Replacing residues in a nanobody against a Nocardia protein

The target is a polyketide cyclase/dehydrase/lipid transport protein from Nocardia.

Target sequence: MWRTEYSATTDLPVRAVWEALRDIHTGAVPNGGGDQFEIHGPYEVGTELSVTPQGQDTFRSTIIELDEDRVYADRTEYNGLHLTFRHSFQAGDGKLTVSHELIIEGSAADEVGPELGPQISEDFPTAMQSLFEIAAGSQSSR

Starting nanobody, numbered sequentially along its chain: DVQLQESGGGLVQAGGSLRLSCAASGSTIRNSFLGWWRQAPGKEREFVARIFLSTKTSLADSVKGRFTISIDSAENTLALQMNRLKPEDTAVYYCFALLEGLYWGQGTQVTVSS

All structures and binding effects described here are inferred by computation, and none has been measured.

Trial 1. With the starting nanobody as the reference, what does p.Phe33Arg + p.Phe52Ile + p.Leu102Val do? Result: The variant is far inferior by the score and cannot be placed confidently on the target. In the reference, Phe33 in CDR1 lies against the target's helical Glu115 and Leu116, Phe52 in CDR2 against target Tyr78, Leu116, Gln119 and Ile120, and Leu102 in CDR3 against target Glu111 and Val112. Removing two rings and shortening the leucine probably sacrifices much nonpolar contact.

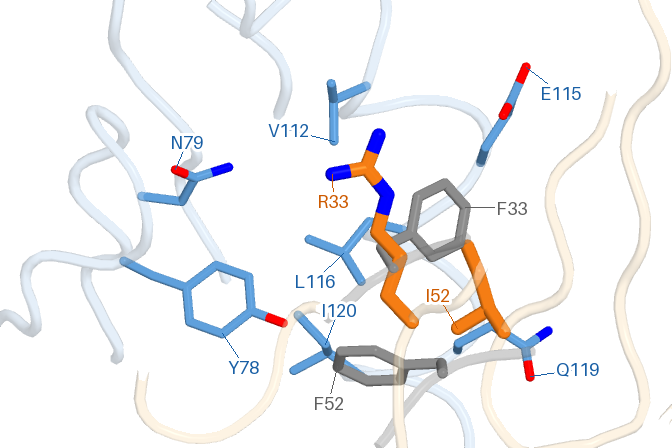
Binder replacements p.Phe33Arg + p.Phe52Ile near target Tyr78, Glu115 and Leu116, with old side chains gray, new ones orange and target residues blue. Here and below, any dashes link polar atoms that lie close in one sampled model; the text follows the consensus of the predictions, so the two can differ.

Trial 2. How does p.Arg30Asn + p.Leu53Tyr + p.Leu98Phe compare? Result: It is far inferior by the score, with no reliable pose. Binder Arg30 had a salt bridge to target Asp57, which neutral asparagine cannot form. Leu53 rested on target Gln56 and Phe59, and Leu98 on target Tyr78, Asn79, Leu81 and Val112. Rigid rings may fit less easily than these leucines, but the three effects cannot be separated.

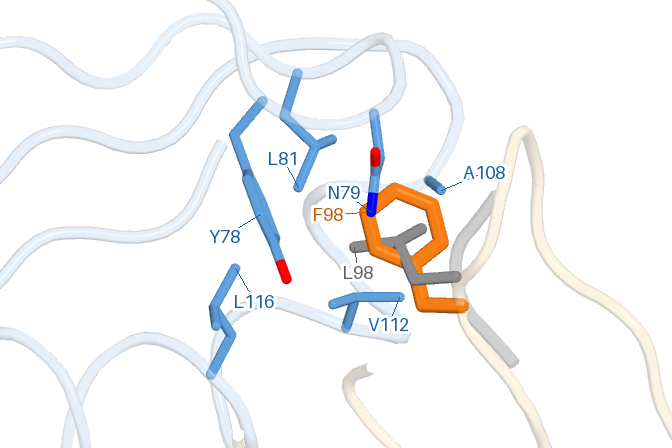
Binder p.Leu98Phe near target Tyr78, Asn79, Leu81 and Val112.

Trial 3. What follows from p.Phe33Pro + p.Phe52Tyr + p.Leu102Asn? Result: By the score, this design is far inferior, and its placement is uncertain. Binder Phe33 also made a backbone hydrogen bond to target Tyr78. Proline lacks both the aromatic ring and a backbone NH, while the other replacements bring polar groups to sites of largely nonpolar packing.

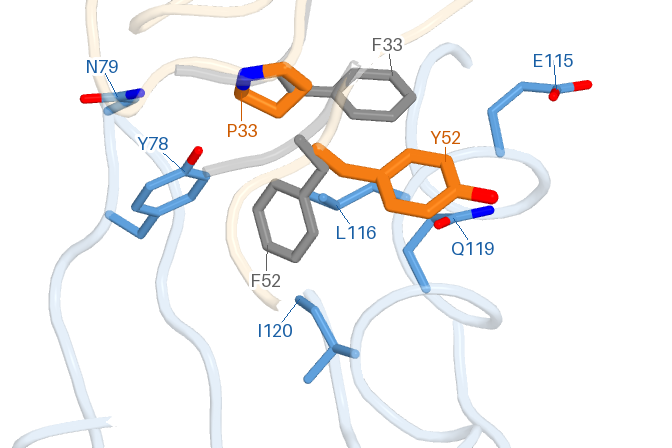
Binder p.Phe52Tyr + p.Phe33Pro, overlaid on the reference pose, near target Tyr78, Leu116 and Ile120.

Trial 4. Where does p.Arg30Ser + p.Phe52Ser + p.Ser58Thr leave the design? Result: It is far inferior by the score, and no dependable complex emerges. Serine can supply neither binder Arg30's charge nor Phe52's broad surface. Those losses seem likelier causes than the mild replacement of Ser58, which only grazed target Gln119.

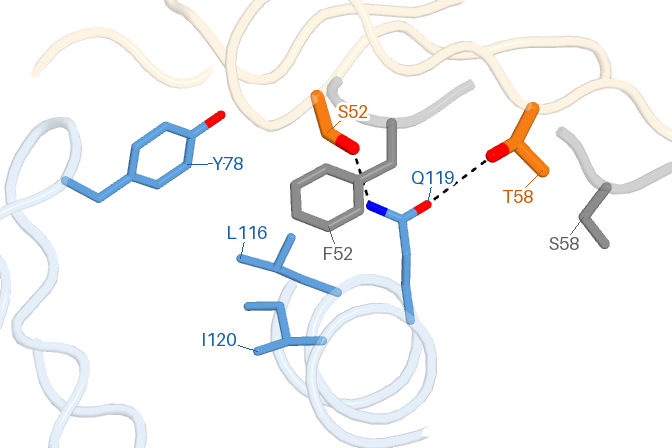
Binder p.Phe52Ser + p.Ser58Thr near target Tyr78, Leu116 and Gln119.

Trial 5. What is the effect of p.Leu34Ser + p.Phe52Trp + p.Glu100Gly? Result: The variant is about level by the score, so the reference stays. Binder Trp52 keeps the packing against target Leu116, Gln119 and Ile120 and hydrogen-bonds to target Tyr78, suggesting room for a larger ring. Glu100 in CDR3 scarcely reached target Asn79, whereas Gly100 bonds to it backbone to backbone. Binder position 34 makes no lasting contact either way.

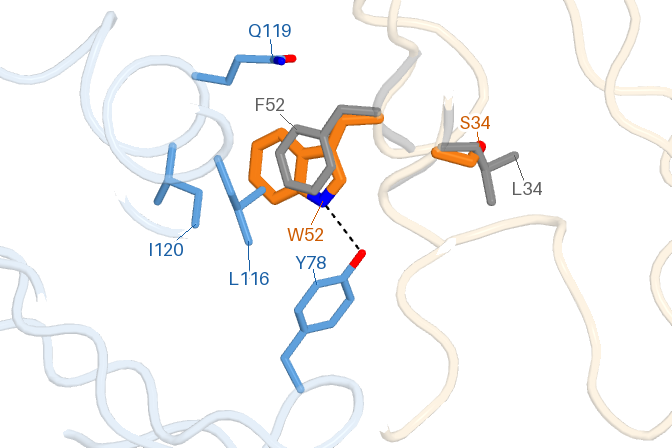
Binder p.Phe52Trp + p.Leu34Ser, with target Tyr78, Leu116, Gln119 and Ile120.

Trial 6. How does p.Arg30His + p.Arg50Lys + p.Leu53Tyr fare? Result: By the score it is roughly equal, and the reference is retained. Binder His30 gives up the salt bridge to target Asp57, while Lys50 in CDR2 preserves Arg50's bridge to target Glu115 and adds packing. Tyr53 trades target Phe59 for Tyr78 and hydrogen-bonds to the Asp57 backbone. Elsewhere, binder Lys56 gains a backbone bond to target Gln119, and Leu98 loses target Val112. Gains may offset losses, and Tyr53 evidently can be accommodated despite trial 2.

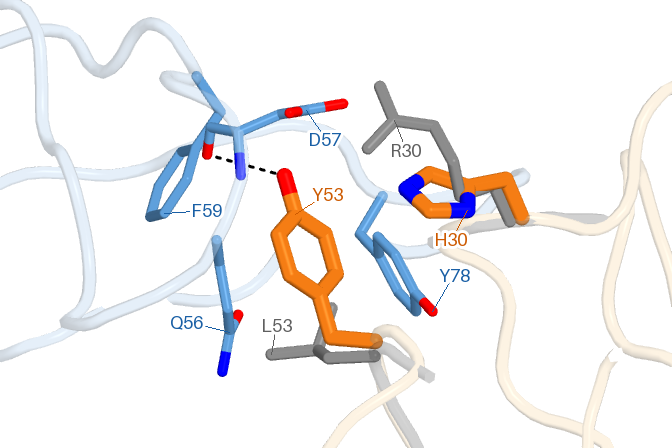
Binder p.Leu53Tyr + p.Arg30His near target Gln56, Asp57, Phe59 and Tyr78.

Trial 7. What happens with p.Arg30Ile + p.Leu53Asn + p.Thr55Val? Result: This combination is far inferior by the score and has no convincing pose. Valine resembles binder Thr55 in shape but lacks its hydroxyl, the likely source of a hydrogen bond to target Gln56. Ile30 cannot pair with Asp57 in the same target loop, and Asn53 offers less nonpolar surface, so the hold on this loop may weaken at several points.

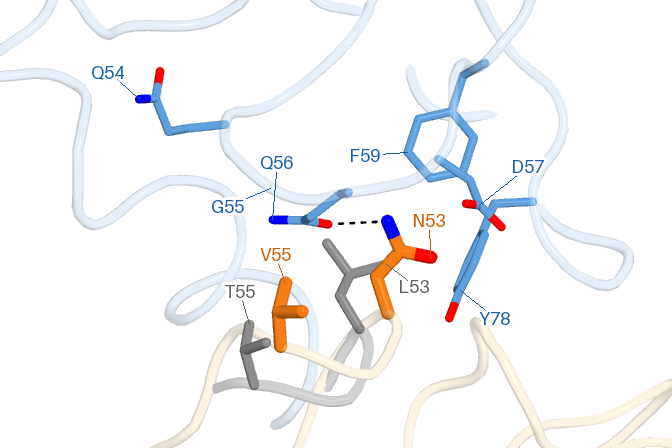
Binder p.Leu53Asn + p.Thr55Val near target Gln56, Asp57 and Phe59.

Trial 8. What comes of p.Ser32Tyr + p.Leu53His + p.Ser58Tyr? Result: The design is far inferior by the score, without a trustworthy placement. Binder Ser32 only brushed target Tyr78 and Asn79, and Ser58 target Gln119, but light contact need not mean spare room. The tyrosines may crowd the interface, while His53 puts a polar ring where leucine met target Phe59.

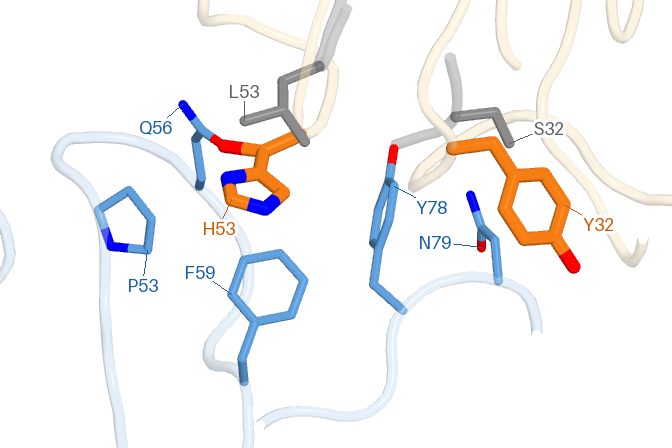
Binder p.Leu53His + p.Ser32Tyr near target Gln56, Phe59, Tyr78 and Asn79.

Trial 9. How does the nanobody respond to p.Arg30Tyr + p.Asn31Phe + p.Leu98Phe? Result: By the score it becomes far inferior, and its pose is unresolved. Binder Arg30 and Asn31 both engaged target Asp57, and their replacements remove the positive charge and the hydrogen-bonding amide. Phe98 recurs from trial 2 and may be too bulky, though both trials also replace Arg30.

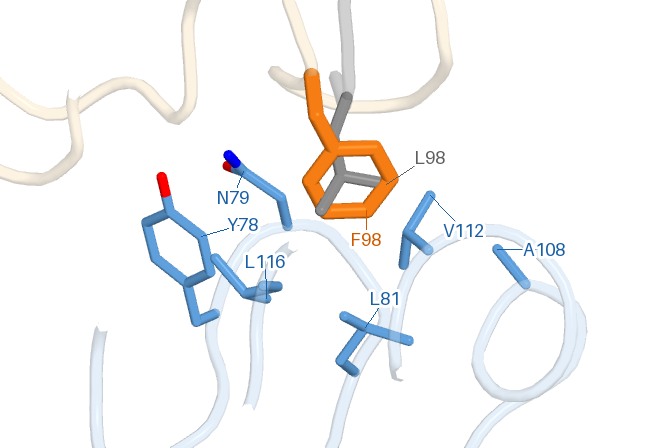
Binder p.Leu98Phe beside target Tyr78, Leu81 and Val112.

Trial 10. What does p.Leu53Ser + p.Lys56Val + p.Ser58Lys bring? Result: The variant is inferior by the score. Binder Val56 has a backbone hydrogen bond to target Gln119 but lacks lysine's salt bridges to target Glu122 and Asp123. Ser53 still touches target Gln56 but no longer Phe59, and binder Thr55 loses its bond to Gln56. Lys58 finds no steady partner to compensate.

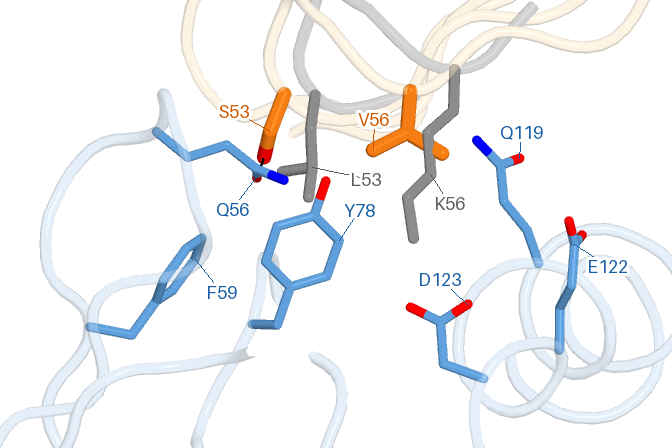
Binder p.Leu53Ser + p.Lys56Val near target Gln56, Phe59, Glu122 and Asp123.

Trial 11. How does p.Ser32Thr + p.Thr55Gly + p.Glu100Asp turn out? Result: It proves far inferior by the score, with no credible pose. Binder Gly55 has no side chain to offer target Gln56, and branched Thr32 might crowd target Tyr78. Glu100 hardly met the target, however, and the old contacts do not fully explain so large a drop.

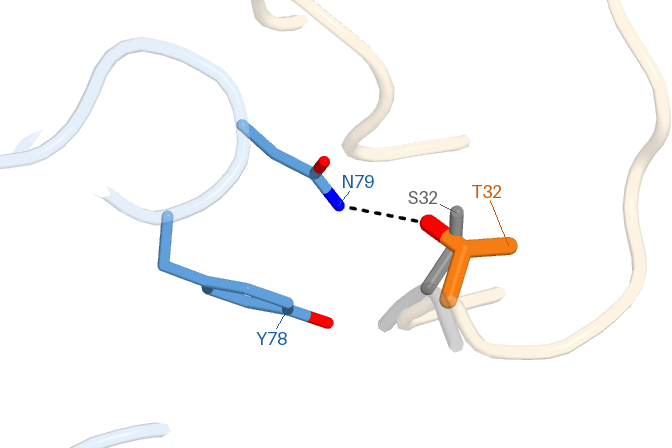
Binder p.Ser32Thr near target Tyr78 and Asn79.

Trial 12. What changes with p.Leu34Gly + p.Glu100Gly + p.Gly101Ala? Result: This design is superior by the score and becomes the reference. Binder Gly100 again bonds backbone to backbone with target Asn79, while Leu98 loses its own backbone bond to that residue. Position 101 still just skims Asn79, and position 34 has no steady contact. Glycine's flexibility may help CDR3 settle, but trial 5 included it without a net gain, so it cannot take sole credit.

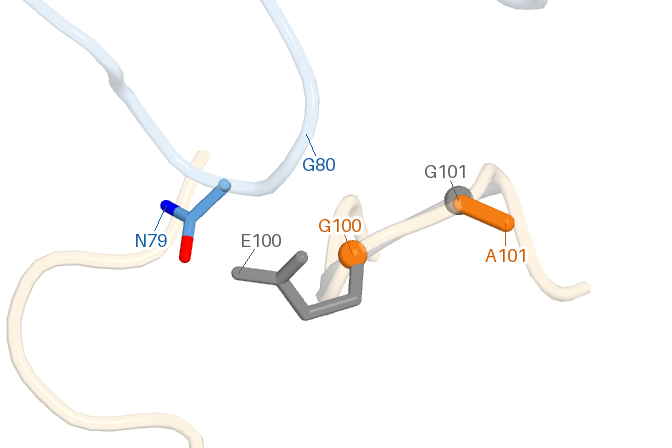
Binder p.Glu100Gly + p.Gly101Ala near target Asn79 and Gly80.

Trial 13. On this reference, what does p.Phe33Asn + p.Phe52Tyr + p.Leu102Tyr do? Result: The variant is far inferior by the score and cannot be positioned reliably. Small, polar Asn33 is probably a poor substitute for the binder's ring against target Leu116. Tyr52 adds a hydroxyl near nonpolar target residues, and Tyr102 adds bulk beside target Val112. Any of these could contribute.

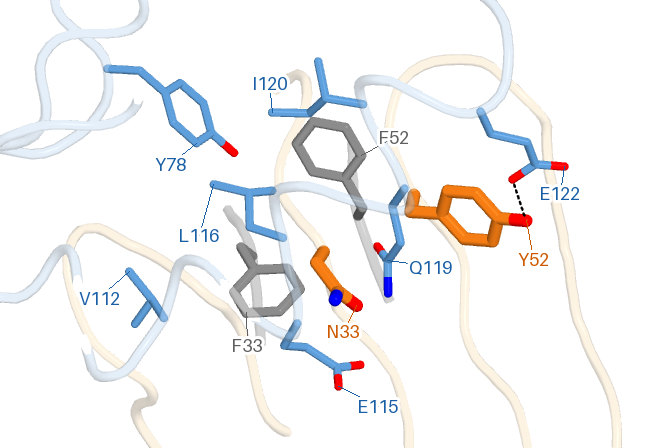
Binder p.Phe33Asn + p.Phe52Tyr near target Tyr78, Leu116 and Ile120.

Trial 14. What is the outcome of p.Asn31Asp + p.Thr55Phe + p.Leu102Arg? Result: By the score it is far inferior, and the complex is uncertain. Binder Asn31 hydrogen-bonded to target Asp57, which aspartate would be expected to repel. Phe55 lacks a hydroxyl for target Gln56, and Arg102 brings charge to the packing against target Val112, even with target Glu111 nearby.

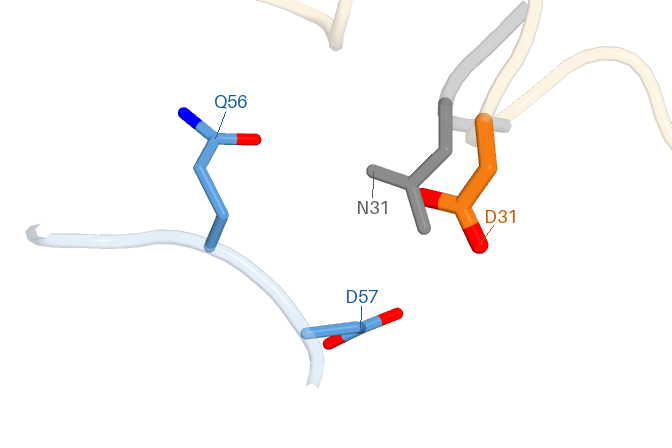
Binder p.Asn31Asp, overlaid on the reference pose, near target Gln56 and Asp57.

Trial 15. Where does p.Gly34Ala + p.Arg50Thr + p.Ser54Asn stand? Result: Superior by the score, it takes over as the reference. Binder Thr50 exchanges arginine's salt bridge to target Glu115 for a hydrogen bond to target Gln119. The binder's framework Phe47 now rests on Glu115, and Ser32 gains a backbone bond to target Tyr78. Asn54 lightly touches target Gln56, while Ala34 makes no steady contact. A shorter side chain at 50 may let the surfaces fit more closely.

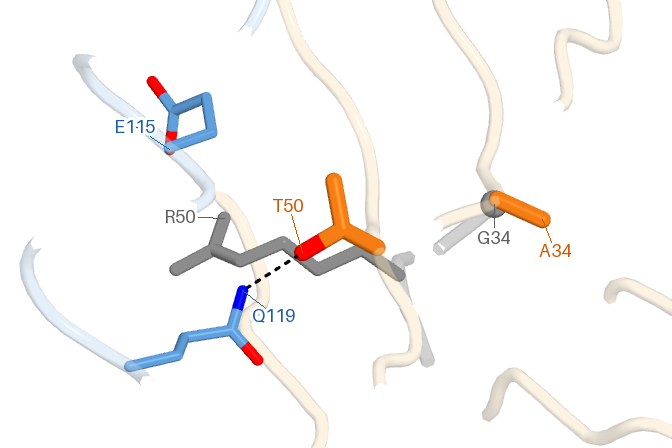
Binder p.Arg50Thr + p.Gly34Ala, with target Glu115 and Gln119.

Trial 16. How does p.Phe33Ala + p.Ser58Gly + p.Leu102Phe perform? Result: It comes out far inferior by the score, lacking a dependable pose. Binder Phe33 covers target Val112, Glu115 and Leu116 in this reference, and alanine probably leaves a gap. Phe102 changes the shape presented to target Glu111 and Val112, while Gly58 removes a side chain that made only faint contact.

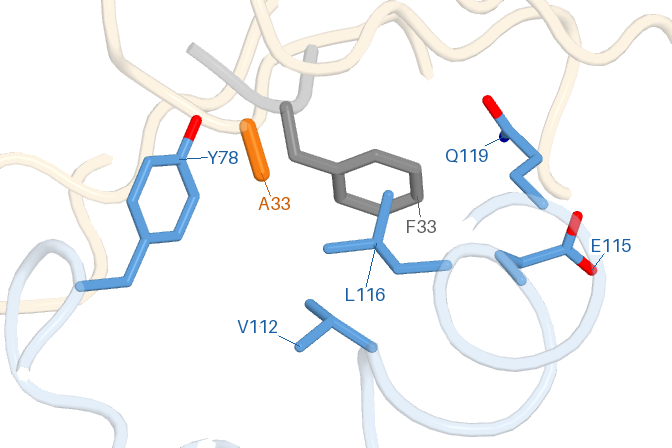
Binder p.Phe33Ala near target Val112, Glu115 and Leu116.

Trial 17. What results from p.Thr50Arg + p.Ser58Lys + p.Ala101Gly? Result: The design is inferior by the score, and the reference stands. Binder Arg50 and Lys58 both form salt bridges with target Glu115, and Gly101, like alanine, only grazes target Asn79. Yet binder Phe47's packing and Ser32's backbone bond, both gained in trial 15, disappear. This supports the inference that fit matters more here than added charge pairs.

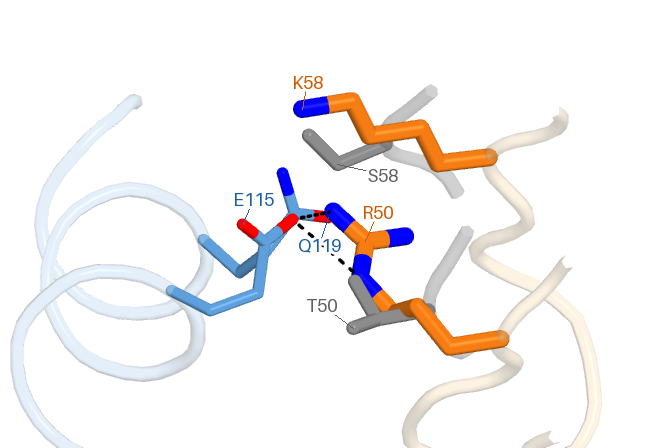
Binder p.Thr50Arg + p.Ser58Lys near target Glu115 and Gln119.

The best design is that of trial 15, which differs from the start by p.Leu34Ala + p.Arg50Thr + p.Ser54Asn + p.Glu100Gly + p.Gly101Ala. It is far superior to the start by the score, and its interface is predicted with moderate confidence.

Final sequence: DVQLQESGGGLVQAGGSLRLSCAASGSTIRNSFAGWWRQAPGKEREFVATIFLNTKTSLADSVKGRFTISIDSAENTLALQMNRLKPEDTAVYYCFALLGALYWGQGTQVTVSS

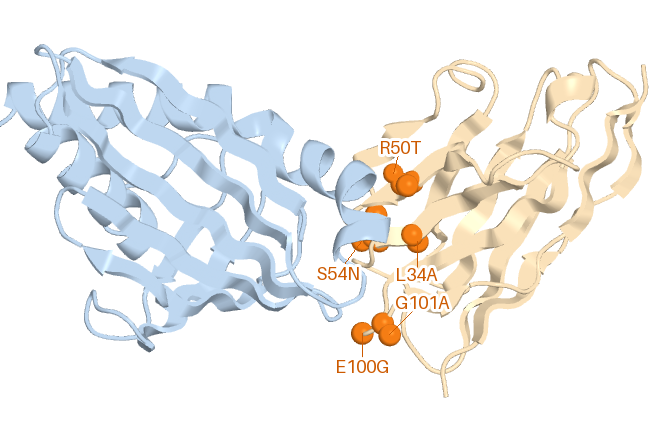
The final complex, with the target pale blue, the binder pale orange and side chains that differ from the start as orange spheres.

Since replacements always came in groups, preferences at single positions remain inferences. The predictions favor a binder that covers the target's helical Val112, Leu116 and Ile120, along with the strand residues Tyr78 and Leu81, using nonpolar side chains: phenylalanine at 33, phenylalanine or possibly tryptophan at 52, and leucine at 98 and 102. Around this core they favor Asn31 facing target Asp57, with Arg30 useful but apparently replaceable by histidine, Leu53 or possibly tyrosine and Thr55 by target Gln56, and Lys56 facing target Glu122. Small residues suit the best design at binder positions 34, 50, 100 and 101, notably Thr50 by target Gln119 and Gly100 by target Asn79. The predictions disfavor shrinking the core rings or making them polar, enlarging Ser32 or Ser58, placing an acid opposite target Asp57, and pursuing salt bridges to target Glu115 at the expense of packing.